# Side-chain replacements in a minibinder against a DUF1492 protein

The target is a bacterial DUF1492 domain-containing protein.

Target sequence: MASAKVLYNLEKTMNTYKELKKKLEMLSMSIIKIRPMDGNNNSKITILDKLLEMDDMLDGLDEKEEMLLRLVYLEGTTFEKASSTIGVSRATAFRMRDRAATKIYEMKGRIYVSMPGCV

Starting binder: DEDEEELERLKREAKKIKKYAKESSLEKIPEAELGKLLDVVEAVYVDVWEAFQRGDDDDDKEELRALIRMLRRILREIIRRFKRYQRRRRR

All structures and binding effects described here are computed predictions, not measurements.

## Candidate 1: p.Trp49Asp

The effect of p.Trp49Asp on binding is a predicted impairment. In the binder's second helix, Trp49 lies against target Arg70, whereas aspartate pairs with target Lys21. That salt bridge apparently cannot repay the lost packing, so the starting binder remains the parent sequence.

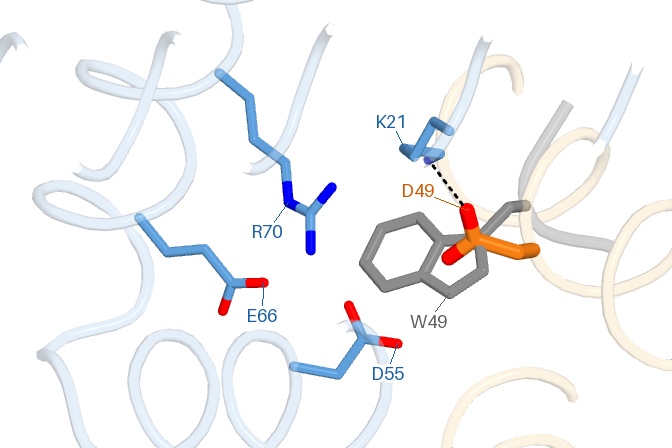
Binder p.Trp49Asp, old side chain gray and new orange, with target Lys21 and Arg70 in blue. Dashes in these pictures mark polar contacts in a single prediction; some don't hold up in repeat predictions, and the text doesn't count them.

## Candidate 2: p.Arg72Lys and p.Phe82Ala

Against the parent sequence, p.Arg72Lys with p.Phe82Ala, both in helix 3, is predicted to be far worse. Lysine keeps the salt bridges to target Asp56 and Asp59 but loses arginine's packing against Asp55. Alanine still touches target Ile45, though it offers less nonpolar surface. Either replacement could be responsible, and both are dropped.

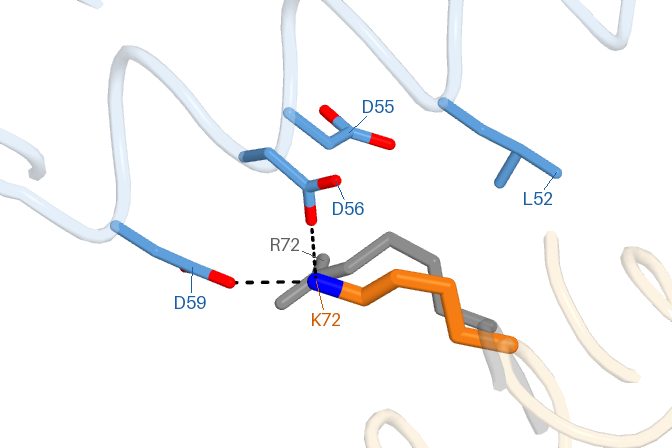
Binder p.Arg72Lys with target Leu52, Asp55, Asp56 and Asp59.

## Candidate 3: p.Lys61Tyr and p.Arg72Ala

On this prediction, p.Lys61Tyr with p.Arg72Ala would make binding far weaker, and neither is kept. No reliable bound arrangement emerges. Binder Lys61 only grazes target Met67, so I suspect the loss of Arg72, whose charge and reach suit target Asp56 and Asp59.

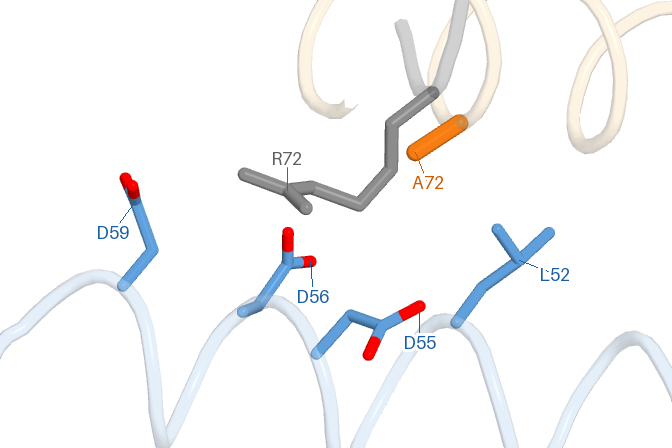
Binder p.Arg72Ala with target Leu52, Asp55, Asp56 and Asp59.

## Candidate 4: p.Tyr45Arg

For p.Tyr45Arg, the model indicates a probable impairment. In helix 2, Tyr45 both covers target Leu52 and hydrogen-bonds to Asp55. Arginine offers only a salt bridge to that aspartate, and binder Glu42 loses its pairing with target Lys44. Tyrosine stays, seemingly better suited to this mixed surface.

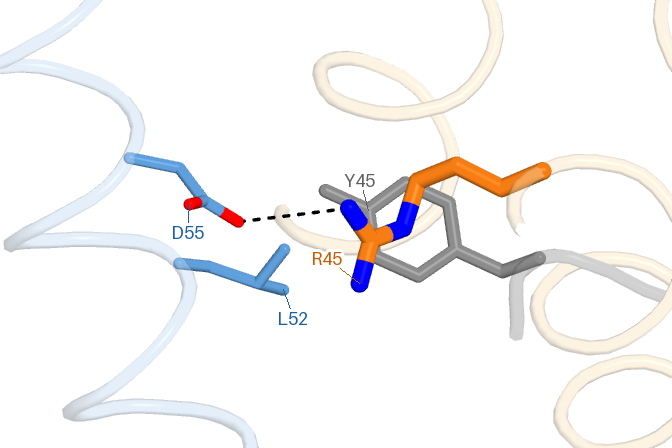
Binder p.Tyr45Arg beside target Leu52 and Asp55.

## Candidate 5: p.Lys61Tyr and p.Lys83Arg

Relative to the parent sequence, p.Lys61Tyr with p.Lys83Arg is computed to be worse and is discarded. Tyrosine meets target Glu63, while arginine keeps the salt bridge to target Asp49 and adds packing. However, binder Glu62 now approaches target Glu63, and repulsion may outweigh those gains. Tyr61 permits a bound arrangement here, further implicating Ala72 in candidate 3.

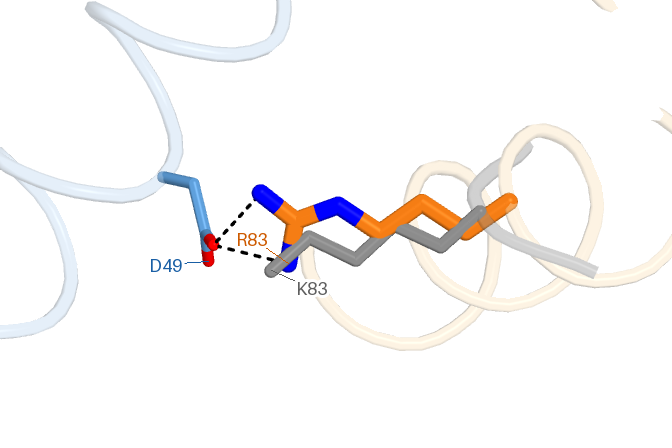
Binder p.Lys83Arg beside target Asp49.

## Candidate 6: p.Gln53Phe

As modelled, p.Gln53Phe would make binding stronger. The helix 2 glutamine only brushes target Arg70 and Glu75, but phenylalanine settles against Met67, Arg70 and Leu71. The ring probably buries nonpolar surface that the amide leaves unused. This becomes the parent sequence.

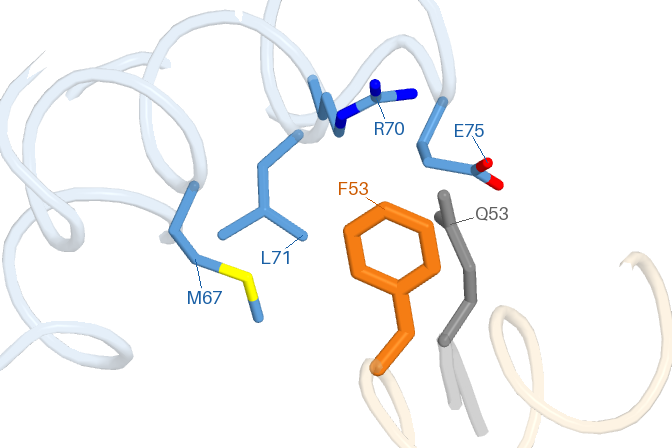
Binder p.Gln53Phe with target Met67, Arg70, Leu71 and Glu75.

## Candidate 7: p.Tyr45Glu and p.Leu75Phe

Together, p.Tyr45Glu and p.Leu75Phe bring a large predicted impairment and are rejected. Both original residues touch target Leu52, from helices 2 and 3 respectively. The candidate cannot be placed with confidence, so I can only infer that glutamate repels target Asp55 or that phenylalanine fits poorly.

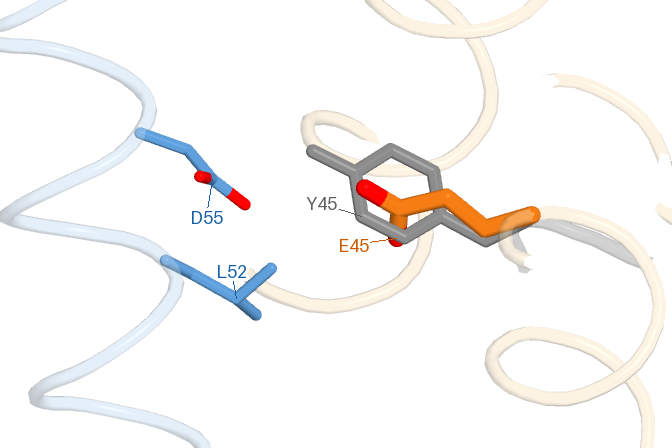
Binder p.Tyr45Glu, overlaid on the parent's pose, with target Leu52 and Asp55.

## Candidate 8: p.Tyr45Leu and p.Leu75Glu

Compared with the parent sequence, p.Tyr45Leu with p.Leu75Glu is modelled as far worse. Leu45 finds no stable partner, and binder Glu75 scarcely reaches target Leu48 and Leu52. The binder shifts, losing salt bridges to target Lys44, Asp56 and Asp59. Nonpolar packing may hold those pairs in register, and both original residues stay.

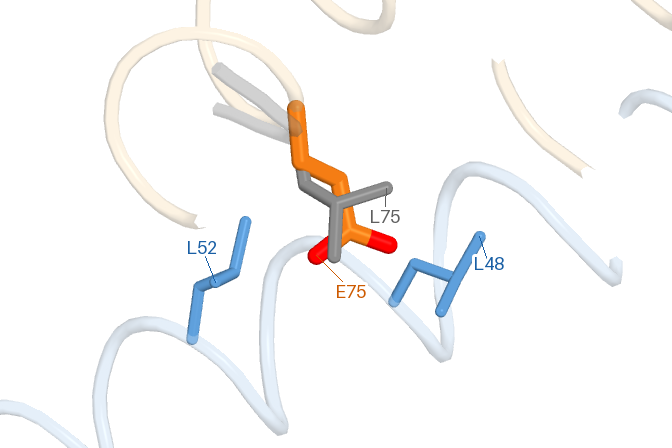
Binder p.Leu75Glu with target Leu48 and Leu52.

## Candidate 9: p.Leu38Phe

The prediction is that p.Leu38Phe would weaken binding. Either side chain rests against target Leu48 from helix 2, but with phenylalanine the neighbouring binder Asp39 loses its salt bridge to target Lys44. The extra bulk may disturb the local fit, and leucine is retained.

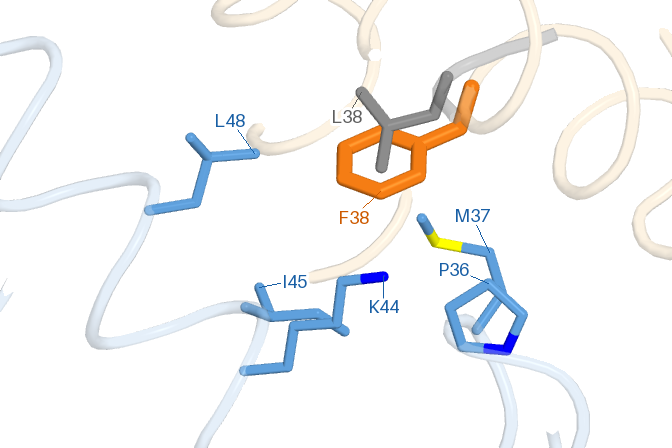
Binder p.Leu38Phe with target Lys44, Ile45 and Leu48.

## Candidate 10: p.Arg65Lys

For p.Arg65Lys, the computed result is probably a wash. Lysine preserves the salt bridges from helix 3 to target Asp59 and Glu66 while giving up Glu63. A long cation seems sufficient here, and the parent sequence is unchanged.

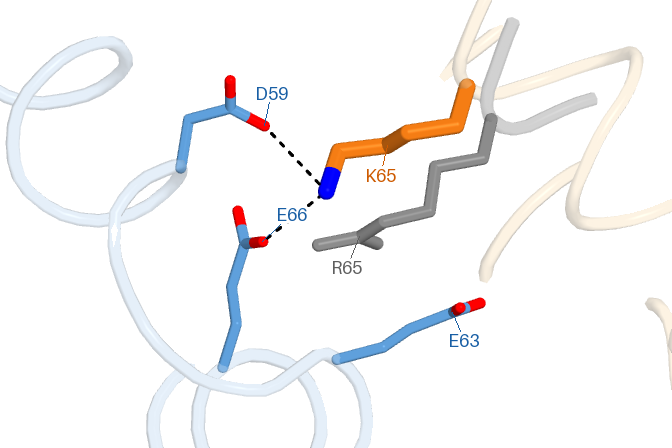
Binder p.Arg65Lys with target Asp59, Glu63 and Glu66.

## Candidate 11: p.Glu31Asp and p.Phe52Tyr

Against the parent sequence, p.Glu31Asp with p.Phe52Tyr is predicted to be better, and both helix 2 replacements carry forward. Asp31 touches target Gly39, where glutamate has no lasting contact. Tyr52 retains the ring's contact with target Met67 and adds a hydrogen bond to Glu63. The hydroxyl is an attractive explanation, but either replacement could contribute.

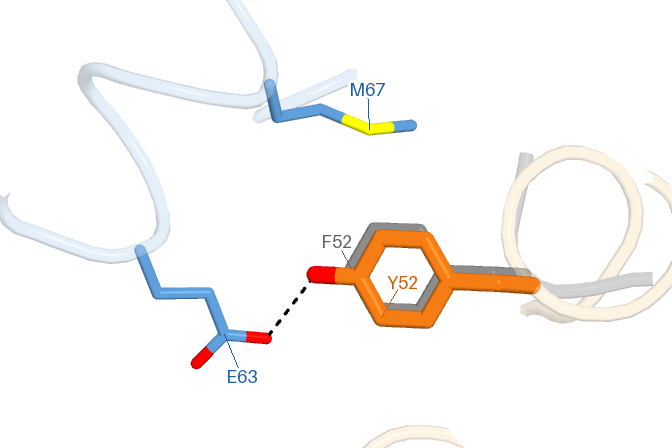
Binder p.Phe52Tyr beside target Glu63 and Met67.

## Candidate 12: p.Lys61Glu and p.Leu75Phe

On this prediction, p.Lys61Glu with p.Leu75Phe would make binding much weaker, so neither is kept. Glu61 makes no persistent contact. Phe75 still meets target Leu52, but binder Tyr45 loses that contact, and binder Arg72 approaches the like-charged target Arg70. Crowding by the ring is plausible, although the charge reversal could also matter.

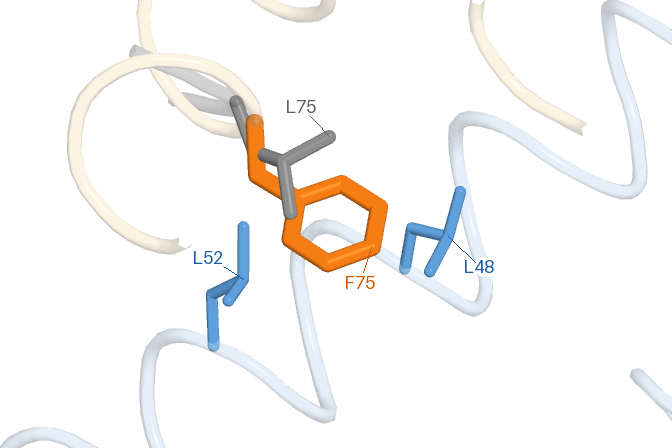
Binder p.Leu75Phe with target Leu48 and Leu52.

## Candidate 13: p.Arg76Gln and p.Arg88Glu

Combining p.Arg76Gln and p.Arg88Glu in helix 3 gives a predicted improvement, and both enter the parent sequence. Glutamine stays against target Leu52, releases Glu53, and exchanges the salt bridge to Asp56 for a hydrogen bond. Binder position 88 has no regular partner before or after. These contacts do not explain the gain.

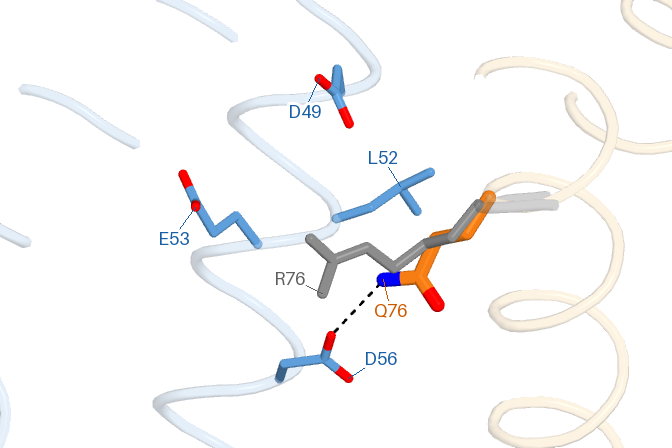
Binder p.Arg76Gln with target Leu52, Glu53 and Asp56.

## Candidate 14: p.Lys83Asn

Beside the parent sequence, p.Lys83Asn is computed to be about equivalent and is not adopted. The shorter, neutral asparagine gives up the salt bridge to target Asp49, merely skimming it and Ile45. That pair, late in helix 3, apparently contributes little.

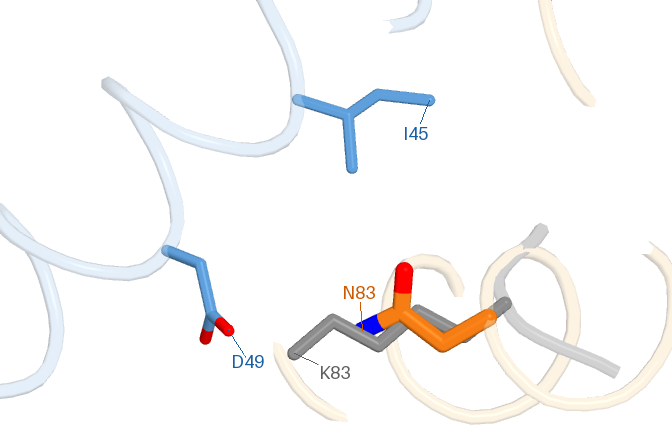
Binder p.Lys83Asn with target Ile45 and Asp49.

## Candidate 15: p.Trp49Gln and p.Arg65Lys

As modelled, p.Trp49Gln with p.Arg65Lys would leave binding much the same, and the parent sequence stands. Glutamine trades packing against target Arg70 for a hydrogen bond to Asp55, while lysine again pairs with target Asp59 and Glu66. The indole thus seems dispensable, so candidate 1 may reflect aspartate's charge or short reach more than lost packing.

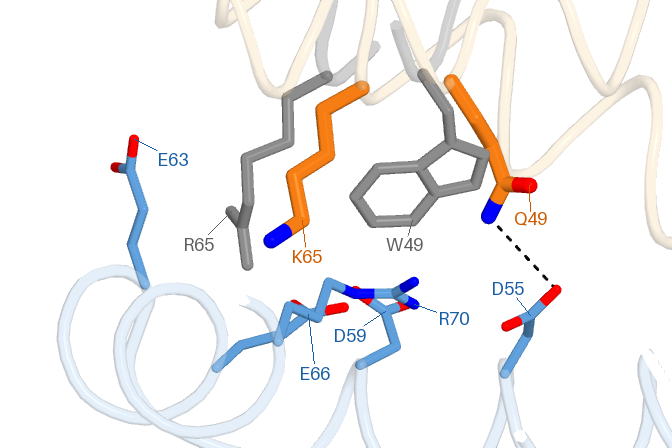
Binder p.Trp49Gln and p.Arg65Lys with target Asp55, Asp59, Glu63, Glu66 and Arg70.

## Candidate 16: p.Phe53Tyr

The expected effect of p.Phe53Tyr is a wash, so phenylalanine stays. Tyrosine holds target Met67 and Arg70 but loses Leu71, while binder Tyr52 regains a Met67 contact lost in candidate 13. Either ring seems to cover this patch adequately.

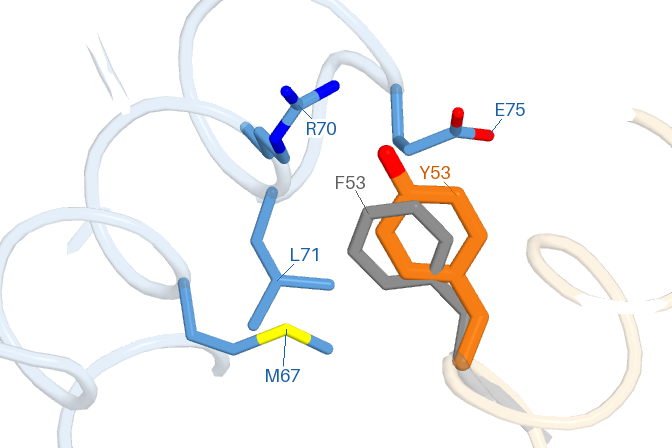
Binder p.Phe53Tyr with target Met67, Arg70 and Leu71.

## Candidate 17: p.Asp39Asn and p.Lys83Arg

Relative to the parent sequence, p.Asp39Asn with p.Lys83Arg is predicted to be roughly equivalent, and neither is adopted. Asparagine turns the salt bridge with target Lys44 into a hydrogen bond, and arginine maintains the pairing with target Asp49. Keeping both polar partners may be enough.

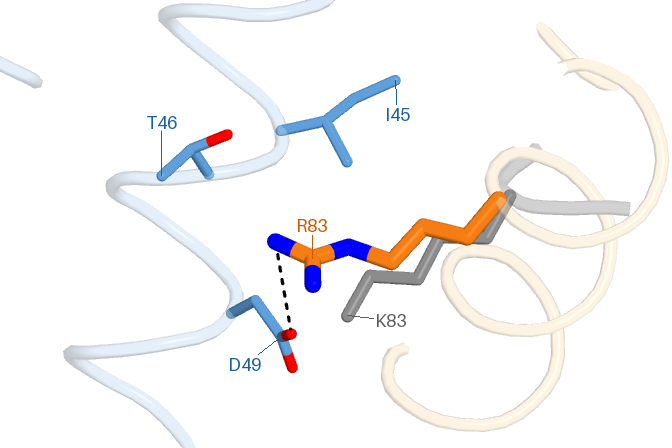
Binder p.Lys83Arg with target Ile45, Thr46 and Asp49.

## The final design and what the target favors

The best design is candidate 13, carrying p.Glu31Asp, p.Phe52Tyr, p.Gln53Phe, p.Arg76Gln and p.Arg88Glu. It is predicted to bind far better than the starting binder, with a confidently modelled interface.

Final binder: DEDEEELERLKREAKKIKKYAKESSLEKIPDAELGKLLDVVEAVYVDVWEAYFRGDDDDDKEELRALIRMLRRILQEIIRRFKRYQRERRR

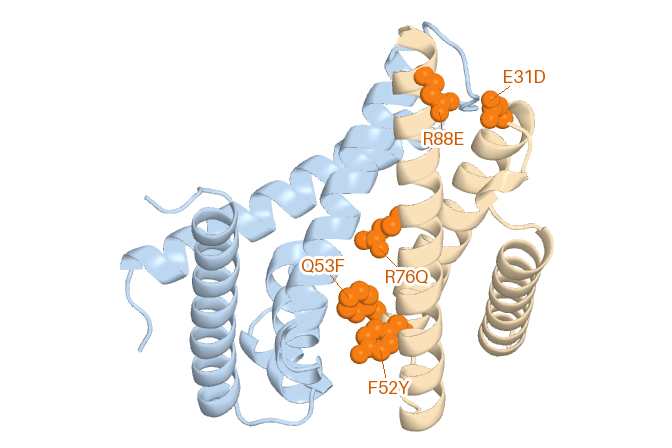
The final complex, target pale blue and binder pale orange, with replaced side chains as orange spheres.

The predictions favor a binder whose second and third helices cover target Ile45, Leu48 and Leu52 with closely fitted side chains: Leu38, Tyr45, Leu75, Ile79 and Phe82. Tyrosine suits position 45, probably because it also reaches target Asp55. An aromatic ring at binder position 53, against target Met67 and Arg70, is the only gain traced to a single replacement. Asp31 with Tyr52, and Gln76 with Glu88, are favored as pairs.

Facing target Asp56, Asp59 and Glu66, the preferred binder keeps Arg69, Arg72 and either arginine or lysine at 65. Not every salt bridge appears necessary, since neutral amides are tolerated at binder positions 39, 76 and 83. Position 49 accepts tryptophan or glutamine.

The predictions argue against phenylalanine at 38, arginine at 45 and aspartate at 49. Above all, they favor leaving binder Arg72 and Leu75 alone: every candidate that alters either fares far worse, although each also carries a second replacement.